The target is a VanZ-like domain-containing protein from Bacteroidota.

Target sequence: MKYFLPAIVLTLLIAYFSTRGGVSLPVDLMSIDKLEHFFAYFGLAVTFLWGFWKIARLTNRTAWIVFFCCSLYGFGLEIIQYAYFPDRFFELLDIVANICGAFAGLYLFRFFVNKTS

Starting minibinder sequence: PEEIEQELEMNIFMNIVFDILTILFTIRSTIIAKVTGNPEEPLKDAIIFTIVLKLLQYYMATQAIEDIEEIEEEEERRRRHRHHRQ

Structure prediction before any mutation:
């Protein structure tokens, strides 16, 4: 339980900064925004995988559960932003960046653990 | 020894991940401050985000150290048991 503290904190941070009423980012931030989506969900997946690794329950099944839960979380936050900020278009690239980040986290974390065992 | 090395390498990996997140958020906050001309809120956000992530990095490092100490204690107890079974 204590090993999931980093994952819980990141979950709350992503929710806070995603729903904070920063309605529009300057156009020159579009590349940074996609990178932040990627690495935010990369970090989220990795912290959950770290928690499972520390309690000795990291398996292929738990890794894919983390990936799908992180992806659903990202998708849900994008829907919430669209629902409460209707002047924003639903951006498929944000969802793609979230999923790619979570998958990269899954892949690199599993690769790192397998490489050192 | 392999378990100890794995703990150390994982801690390095997690620190790199958190440092990348901190750098990206700081870059975003700096650009927002420059574009909007109001640096107060984005700088506060960057400071808070950085502090929180650094505390998490510290927390994970302490957990790694505790687990390494536990591994070392386990190995010492096994050595003592082998000596007592002669």
């Amino acid at each position: 339980m204590k090993y999931f503290l980093p994952a819980i904190v990141l979950t709350l941070l992503i929710a806070y900064f995603s729903t904070r009423g920063g309605v529009s980012l300057p156009v020159d931030l579009m590349s940074i925004d996609k990178l932040e989506h990627f690495f935010a969900y990369f970090g989220l997946a990795v912290t959950f995988l770290w928690g499972f690794w520390k309690i000795a329950r990291l398996t292929n099944r738990t890794a894919w559960i983390v990936f799908f839960c992180c992806s659903l979380y990202g998708f849900g936050l994008e829907i919430i932003q669209y629902a409460y900020f209707p002047d924003r278009f639903f951006e498929l690239l944000d969802i793609v960046a979230n999923i790619c980040g979570a998958f990269a986290g899954l892949y690199l974390f599993r690769f790192f653990v397998n490489k050192t065992s | 020894p392999e378990e100890i090395e794995q703990e150390l390498e994982m801690n390095i990996f997690m620190n790199i991940v958190f440092d990348i997140l901190t750098i990206l958020f700081t870059i975003r906050s700096t650009i927002i401050a420059k574009v909007t001309g109001n640096p107060e809120e984005p700088l506060k956000d960057a400071i808070i985000f950085t502090i929180v992530l650094k505390l998490l990095q510290y927390y994970m490092a302490t957990q790694a150290i505790e687990d390494i100490e536990e591994i070392e204690e386990e190995e010492e107890r096994r050595r003592r048991h082998r000596h007592h079974r002669q």

Every structure and binding effect described here is computed, not measured.

The first candidate carries L24V, in the binder's first helix. On this prediction, the mutation would make binding stronger. Leu24 lies against target Leu35 and Phe39, whereas valine meets target Glu36 and Phe39. Binder Val17, Leu21 and Ile31 also gain contacts, though Gln6 loses some, so the shorter side chain may let the helix settle closer. L24V is carried forward.

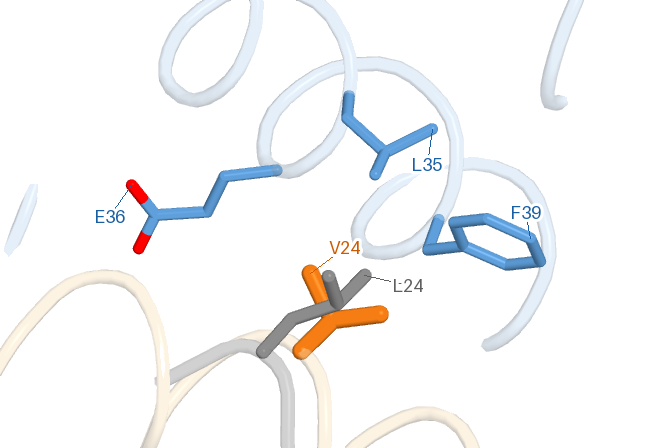
L24V beside target Leu35, Glu36 and Phe39, with the old side chain gray, the new one orange and target residues blue. These views use one predicted model apiece and draw its polar contacts as dashes; the discussion ignores those that don't recur across predictions.

As for M10H, also in the first helix, the binder is predicted to hold the target far more loosely. Met10 sits among target Trp50, Trp53, Phe109 and Phe112; histidine keeps the last three and adds Val113, but loses Trp50. A flexible, nonpolar methionine probably suits this aromatic cluster better than a rigid, polar ring. Met10 stays.

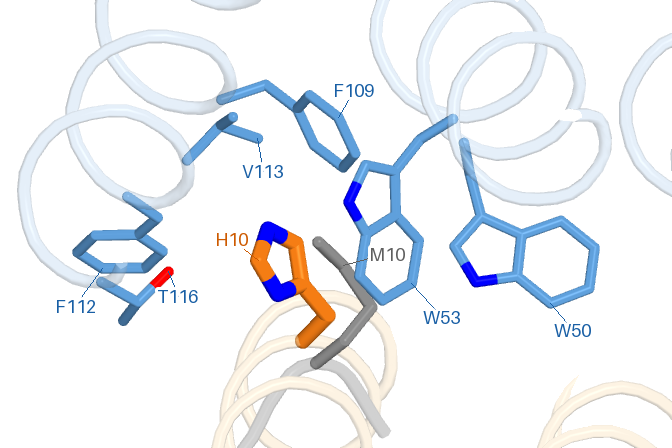
M10H among target Trp50, Trp53, Phe109 and Phe112.

Binding is next examined for E7S with F25I, and the predicted result is a loss relative to the running best. Binder Glu7 rests on target Trp53 and forms a salt bridge with Lys54, and serine does neither. Farther along the first helix, isoleucine keeps Phe25's contact with target Phe17. The lost Glu7 interactions are a plausible cause, but the two effects cannot be separated. Both mutations are dropped.

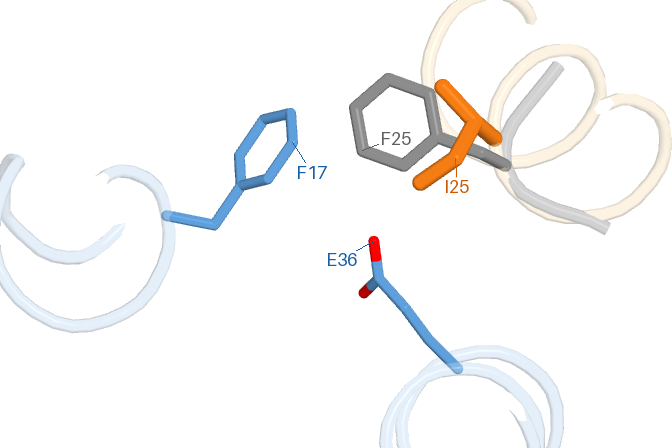
F25I near target Phe17 and Glu36.

By the computation, M14N would make binding little different. Met14, in the first helix, presses against target Val46, Thr47 and Trp50, while asparagine only grazes the surface. New hydrogen bonds from binder Gln6 to target Thr116 and the Val113 backbone may offset the lost packing. The running best keeps Met14.

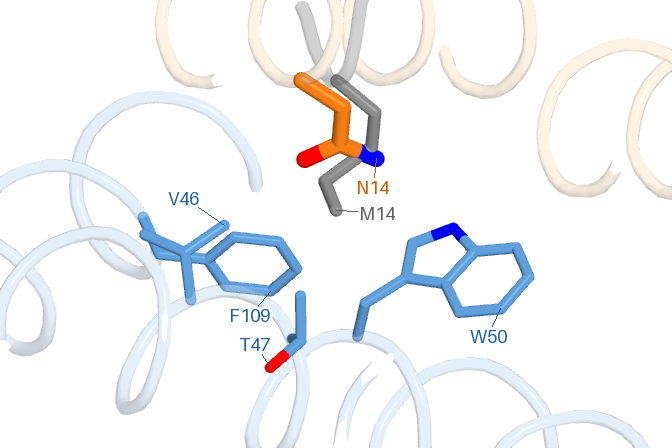
M14N beside target Val46, Thr47, Trp50 and Phe109.

With F49K and Q63T in its second helix, the binder is expected to bind much like the running best. Phe49 touches target Leu13; lysine instead reaches target Phe17 and pairs with Glu36. Threonine keeps Gln63's contact with target Tyr3 but loses the hydrogen bond to Lys2. The gains and losses may cancel, and neither mutation is kept.

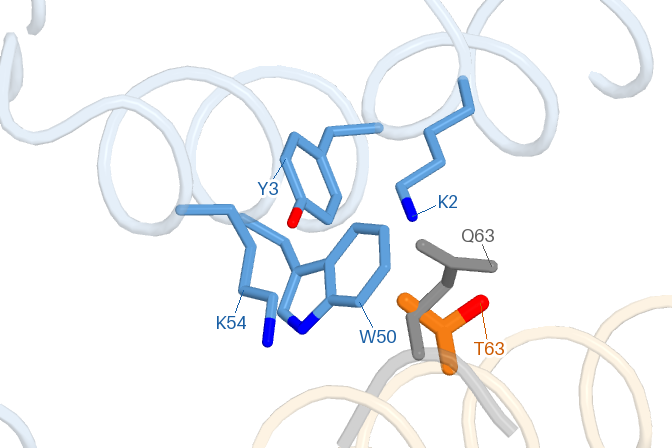
Q63T with target Lys2, Tyr3, Trp50 and Lys54.

For the candidate combining E7T and A64I, the computed result is a large loss in binding. Threonine gives up Glu7's hold on target Trp53 and Lys54. In the second helix, Ala64 only brushes that lysine, and the bulkier isoleucine finds no lasting contact. Both candidates that remove Glu7 fare worse, which suggests that its charge and reach matter, although neither changes it alone. The pair is discarded.

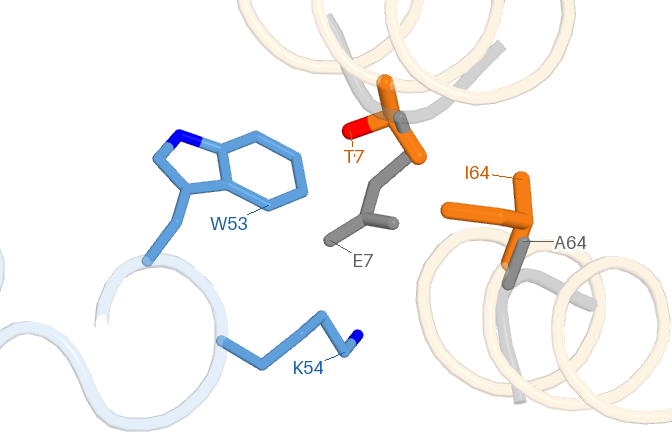
E7T and A64I near target Trp53 and Lys54.

On this prediction, E9A together with I31L would strengthen binding. Near the start of the first helix, Glu9 touches target Thr116, while alanine lies against Phe112, a reasonable partner for a methyl group. Leu31 meets target Leu29 and Ile32, just as Ile31 does. Binder Arg28 also gains target Ile32 and loses its salt bridge to Glu36. A better nonpolar fit may be responsible, but neither mutation can take sole credit. Both join L24V in the running best.

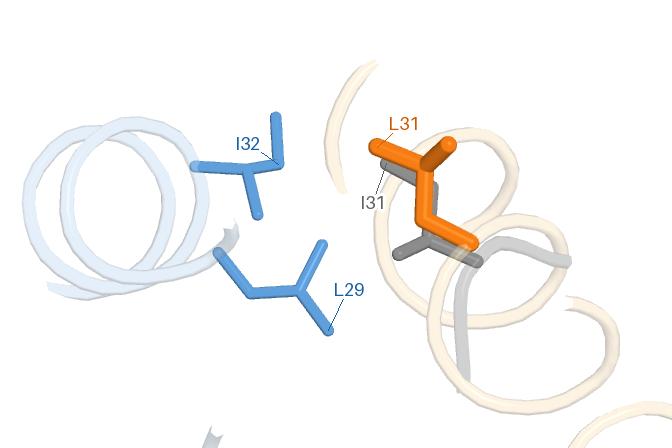
I31L against target Leu29 and Ile32.

Turning to F25W, the modelled binder holds the target more loosely. Tryptophan touches target Phe17 and Glu36, as phenylalanine does. Binder Arg28 regains its bridge to that glutamate, but Ala9, Val24 and Ile27 lose their respective contacts with target Phe112, Leu35 and Ile32. The larger ring may nudge the first helix out of place, and Phe25 stays.

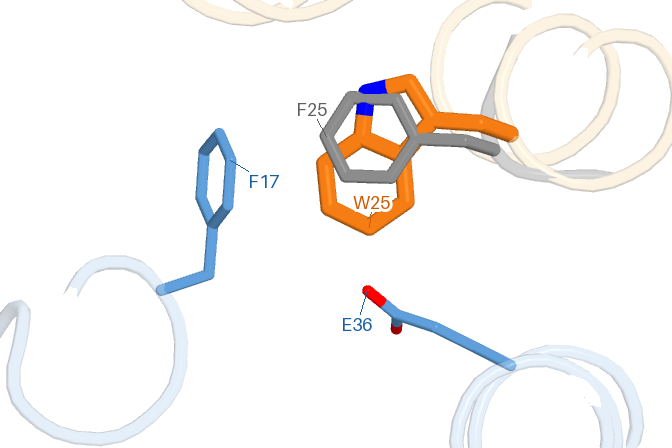
F25W beside target Phe17 and Glu36.

When binding is computed for T26V, the result is rough parity with the running best. Neither threonine nor the similarly shaped valine steadily touches the target from this first-helix position, so removing the hydroxyl probably matters little. The mutation is not adopted.

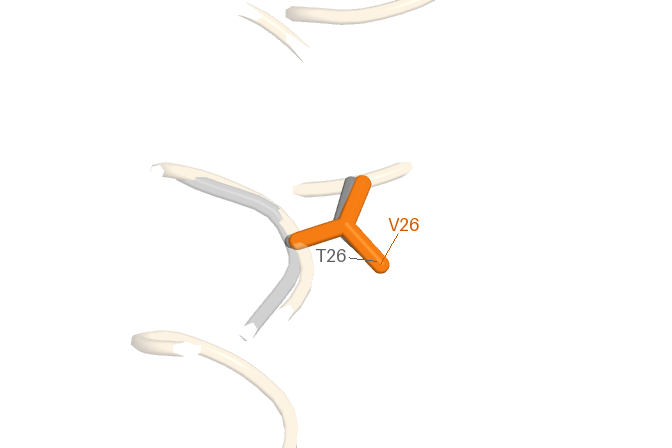
T26V, with no target residue close enough to be drawn.

The prediction for I48F with Y59W is that binding would be about the same. In the second helix, phenylalanine reaches target Leu13, where Ile48 has no regular partner. Tyr59 lies on target Leu5 and Pro6 and hydrogen-bonds to the Lys2 backbone. Tryptophan loses that bond but extends its packing to target Lys2, Tyr3 and Trp50, perhaps an even trade. Neither mutation is retained.

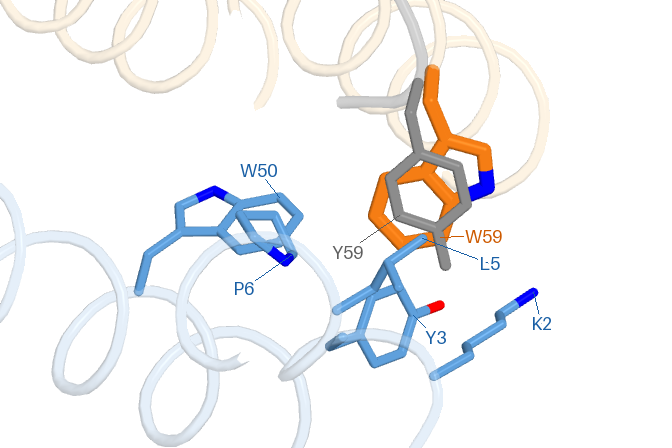
Y59W among target Lys2, Tyr3, Leu5, Pro6 and Trp50.

As for E41G, early in the second helix, this binder is predicted to bind about as tightly as the running best. Glycine removes Glu41's salt bridge to target Arg20. Binder Asp45 also pairs with that arginine, which may explain the tolerance. Glu41 remains.

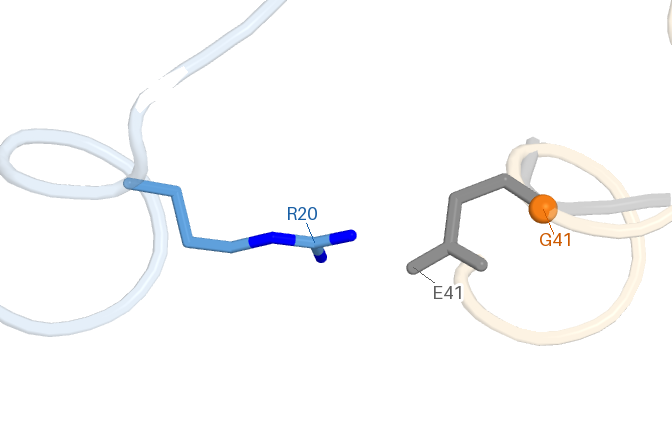
E41G near target Arg20.

Binding is then modelled for F18A, and it comes out level with the running best. Phe18, midway along the first helix, leans on target Thr47, while alanine has no stable contact. Binder Val52 picks up target Leu13, so either the ring contributes little or its loss is compensated. F18A is set aside.

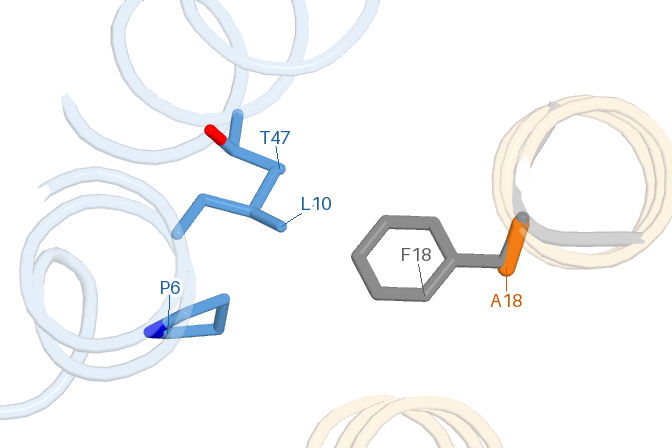
F18A with target Pro6, Leu10 and Thr47.

By this prediction, I27G with V52T would weaken binding. Glycine removes Ile27's packing against target Ile32, and nearby binder Leu31 loses target Leu29. In the second helix, Val52 only skims target Val9 and Leu13, whereas threonine settles on Leu13. Lost packing, glycine's tendency to loosen helices, or a hydroxyl on a nonpolar surface could each contribute. Neither mutation goes forward.

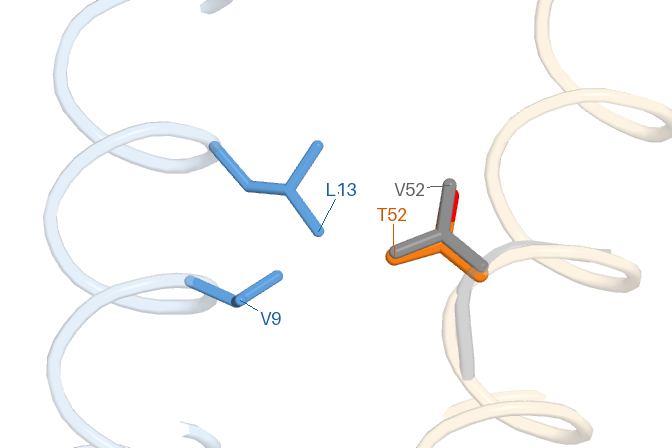
V52T beside target Val9 and Leu13.

Given I48F and R78D, the binder is expected to hold the target much as the running best does. Unlike isoleucine, Phe48 touches target Leu13 and Phe17. Position 78, late in the second helix, makes no sustained contact with either charge. The contacts do not explain why the added packing brings no benefit, and the pair is left out.

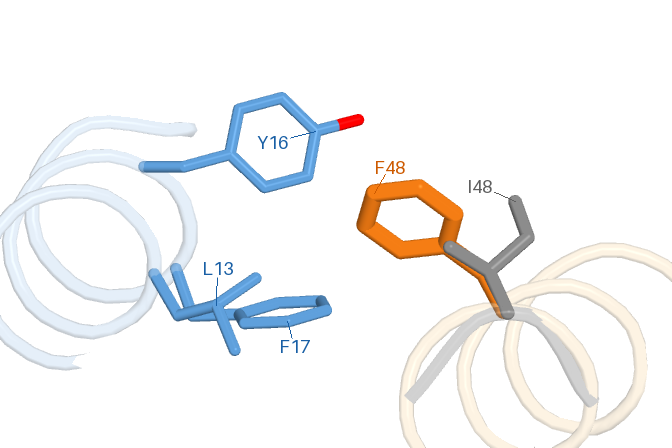
I48F near target Leu13, Tyr16 and Phe17.

For I23A combined with Y59W, the computed outcome is near parity in binding. Neither isoleucine nor alanine engages the target from position 23 in the first helix. Trp59 again exchanges the hydrogen bond to target Lys2 for broader packing that includes Tyr3 and Trp50, so the larger ring seems tolerated without being helpful. The running best is unchanged.

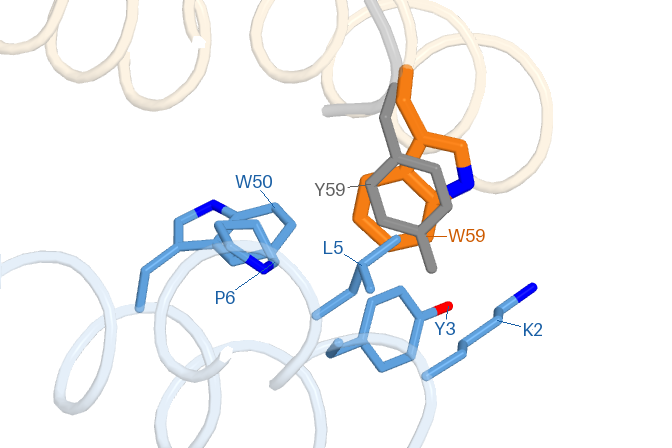
Y59W against target Lys2, Tyr3, Leu5, Pro6 and Trp50.

On this prediction, I27V with Y59H would leave binding essentially as it is. Valine preserves Ile27's contact with target Ile32. Histidine, like tyrosine, offers a ring and a hydrogen-bond donor, and it keeps both the packing on target Leu5 and Pro6 and the bond to the Lys2 backbone. These apparently conservative mutations are not taken up.

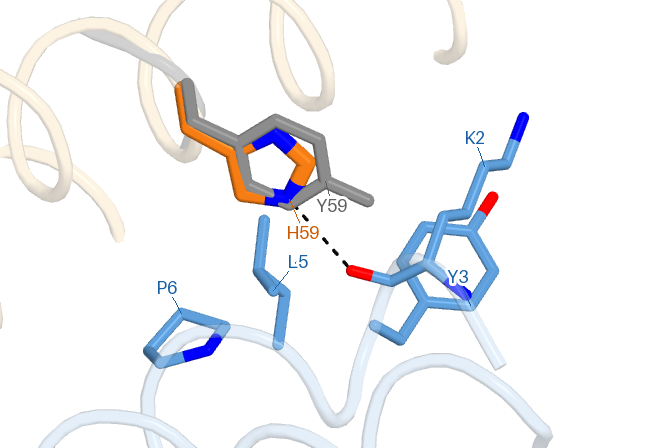
Y59H with target Lys2, Tyr3, Leu5 and Pro6.

The best design overall carries E9A, L24V and I31L. It is predicted to bind far better than the starting design, and its interface is modelled with confidence.

Final sequence: PEEIEQELAMNIFMNIVFDILTIVFTIRSTLIAKVTGNPEEPLKDAIIFTIVLKLLQYYMATQAIEDIEEIEEEEERRRRHRHHRQ

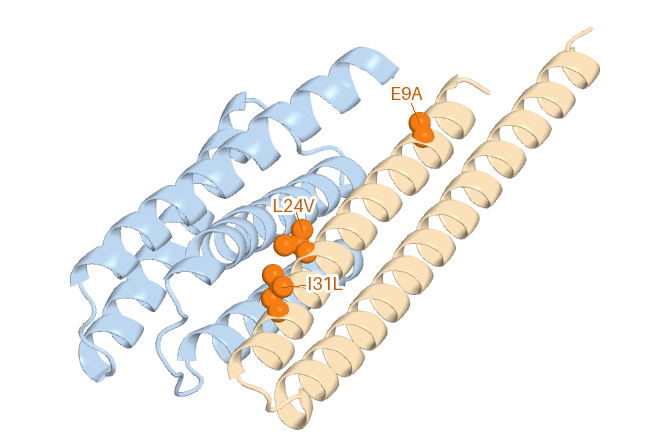
The final complex, with the target pale blue, the binder pale orange and the side chains from E9A, L24V and I31L as orange spheres.

The predictions favor a long, mostly nonpolar face on the binder's first helix. At one end, they favor flexible Met10 among target Trp50, Trp53, Phe109 and Phe112, and probably acidic Glu7 beside target Lys54. In the middle, compact Val24 does better than leucine against target Phe39, and Phe25 does better than tryptophan against target Phe17. At the far end, aliphatic side chains at binder positions 27 and 31 cover target Leu29 and Ile32, with Leu31 favored in combination with a small Ala9.

On the second helix, binder Asp45 and Asp67 pair with target Arg20 and Lys54, though neither is tested, and position 59 accepts several aromatic rings. Extra packing from positions 48 and 59 brings no predicted gain. The predictions argue against histidine at 10 and tryptophan at 25 and, less certainly because the mutations come in pairs, against short polar side chains at 7 and glycine at 27.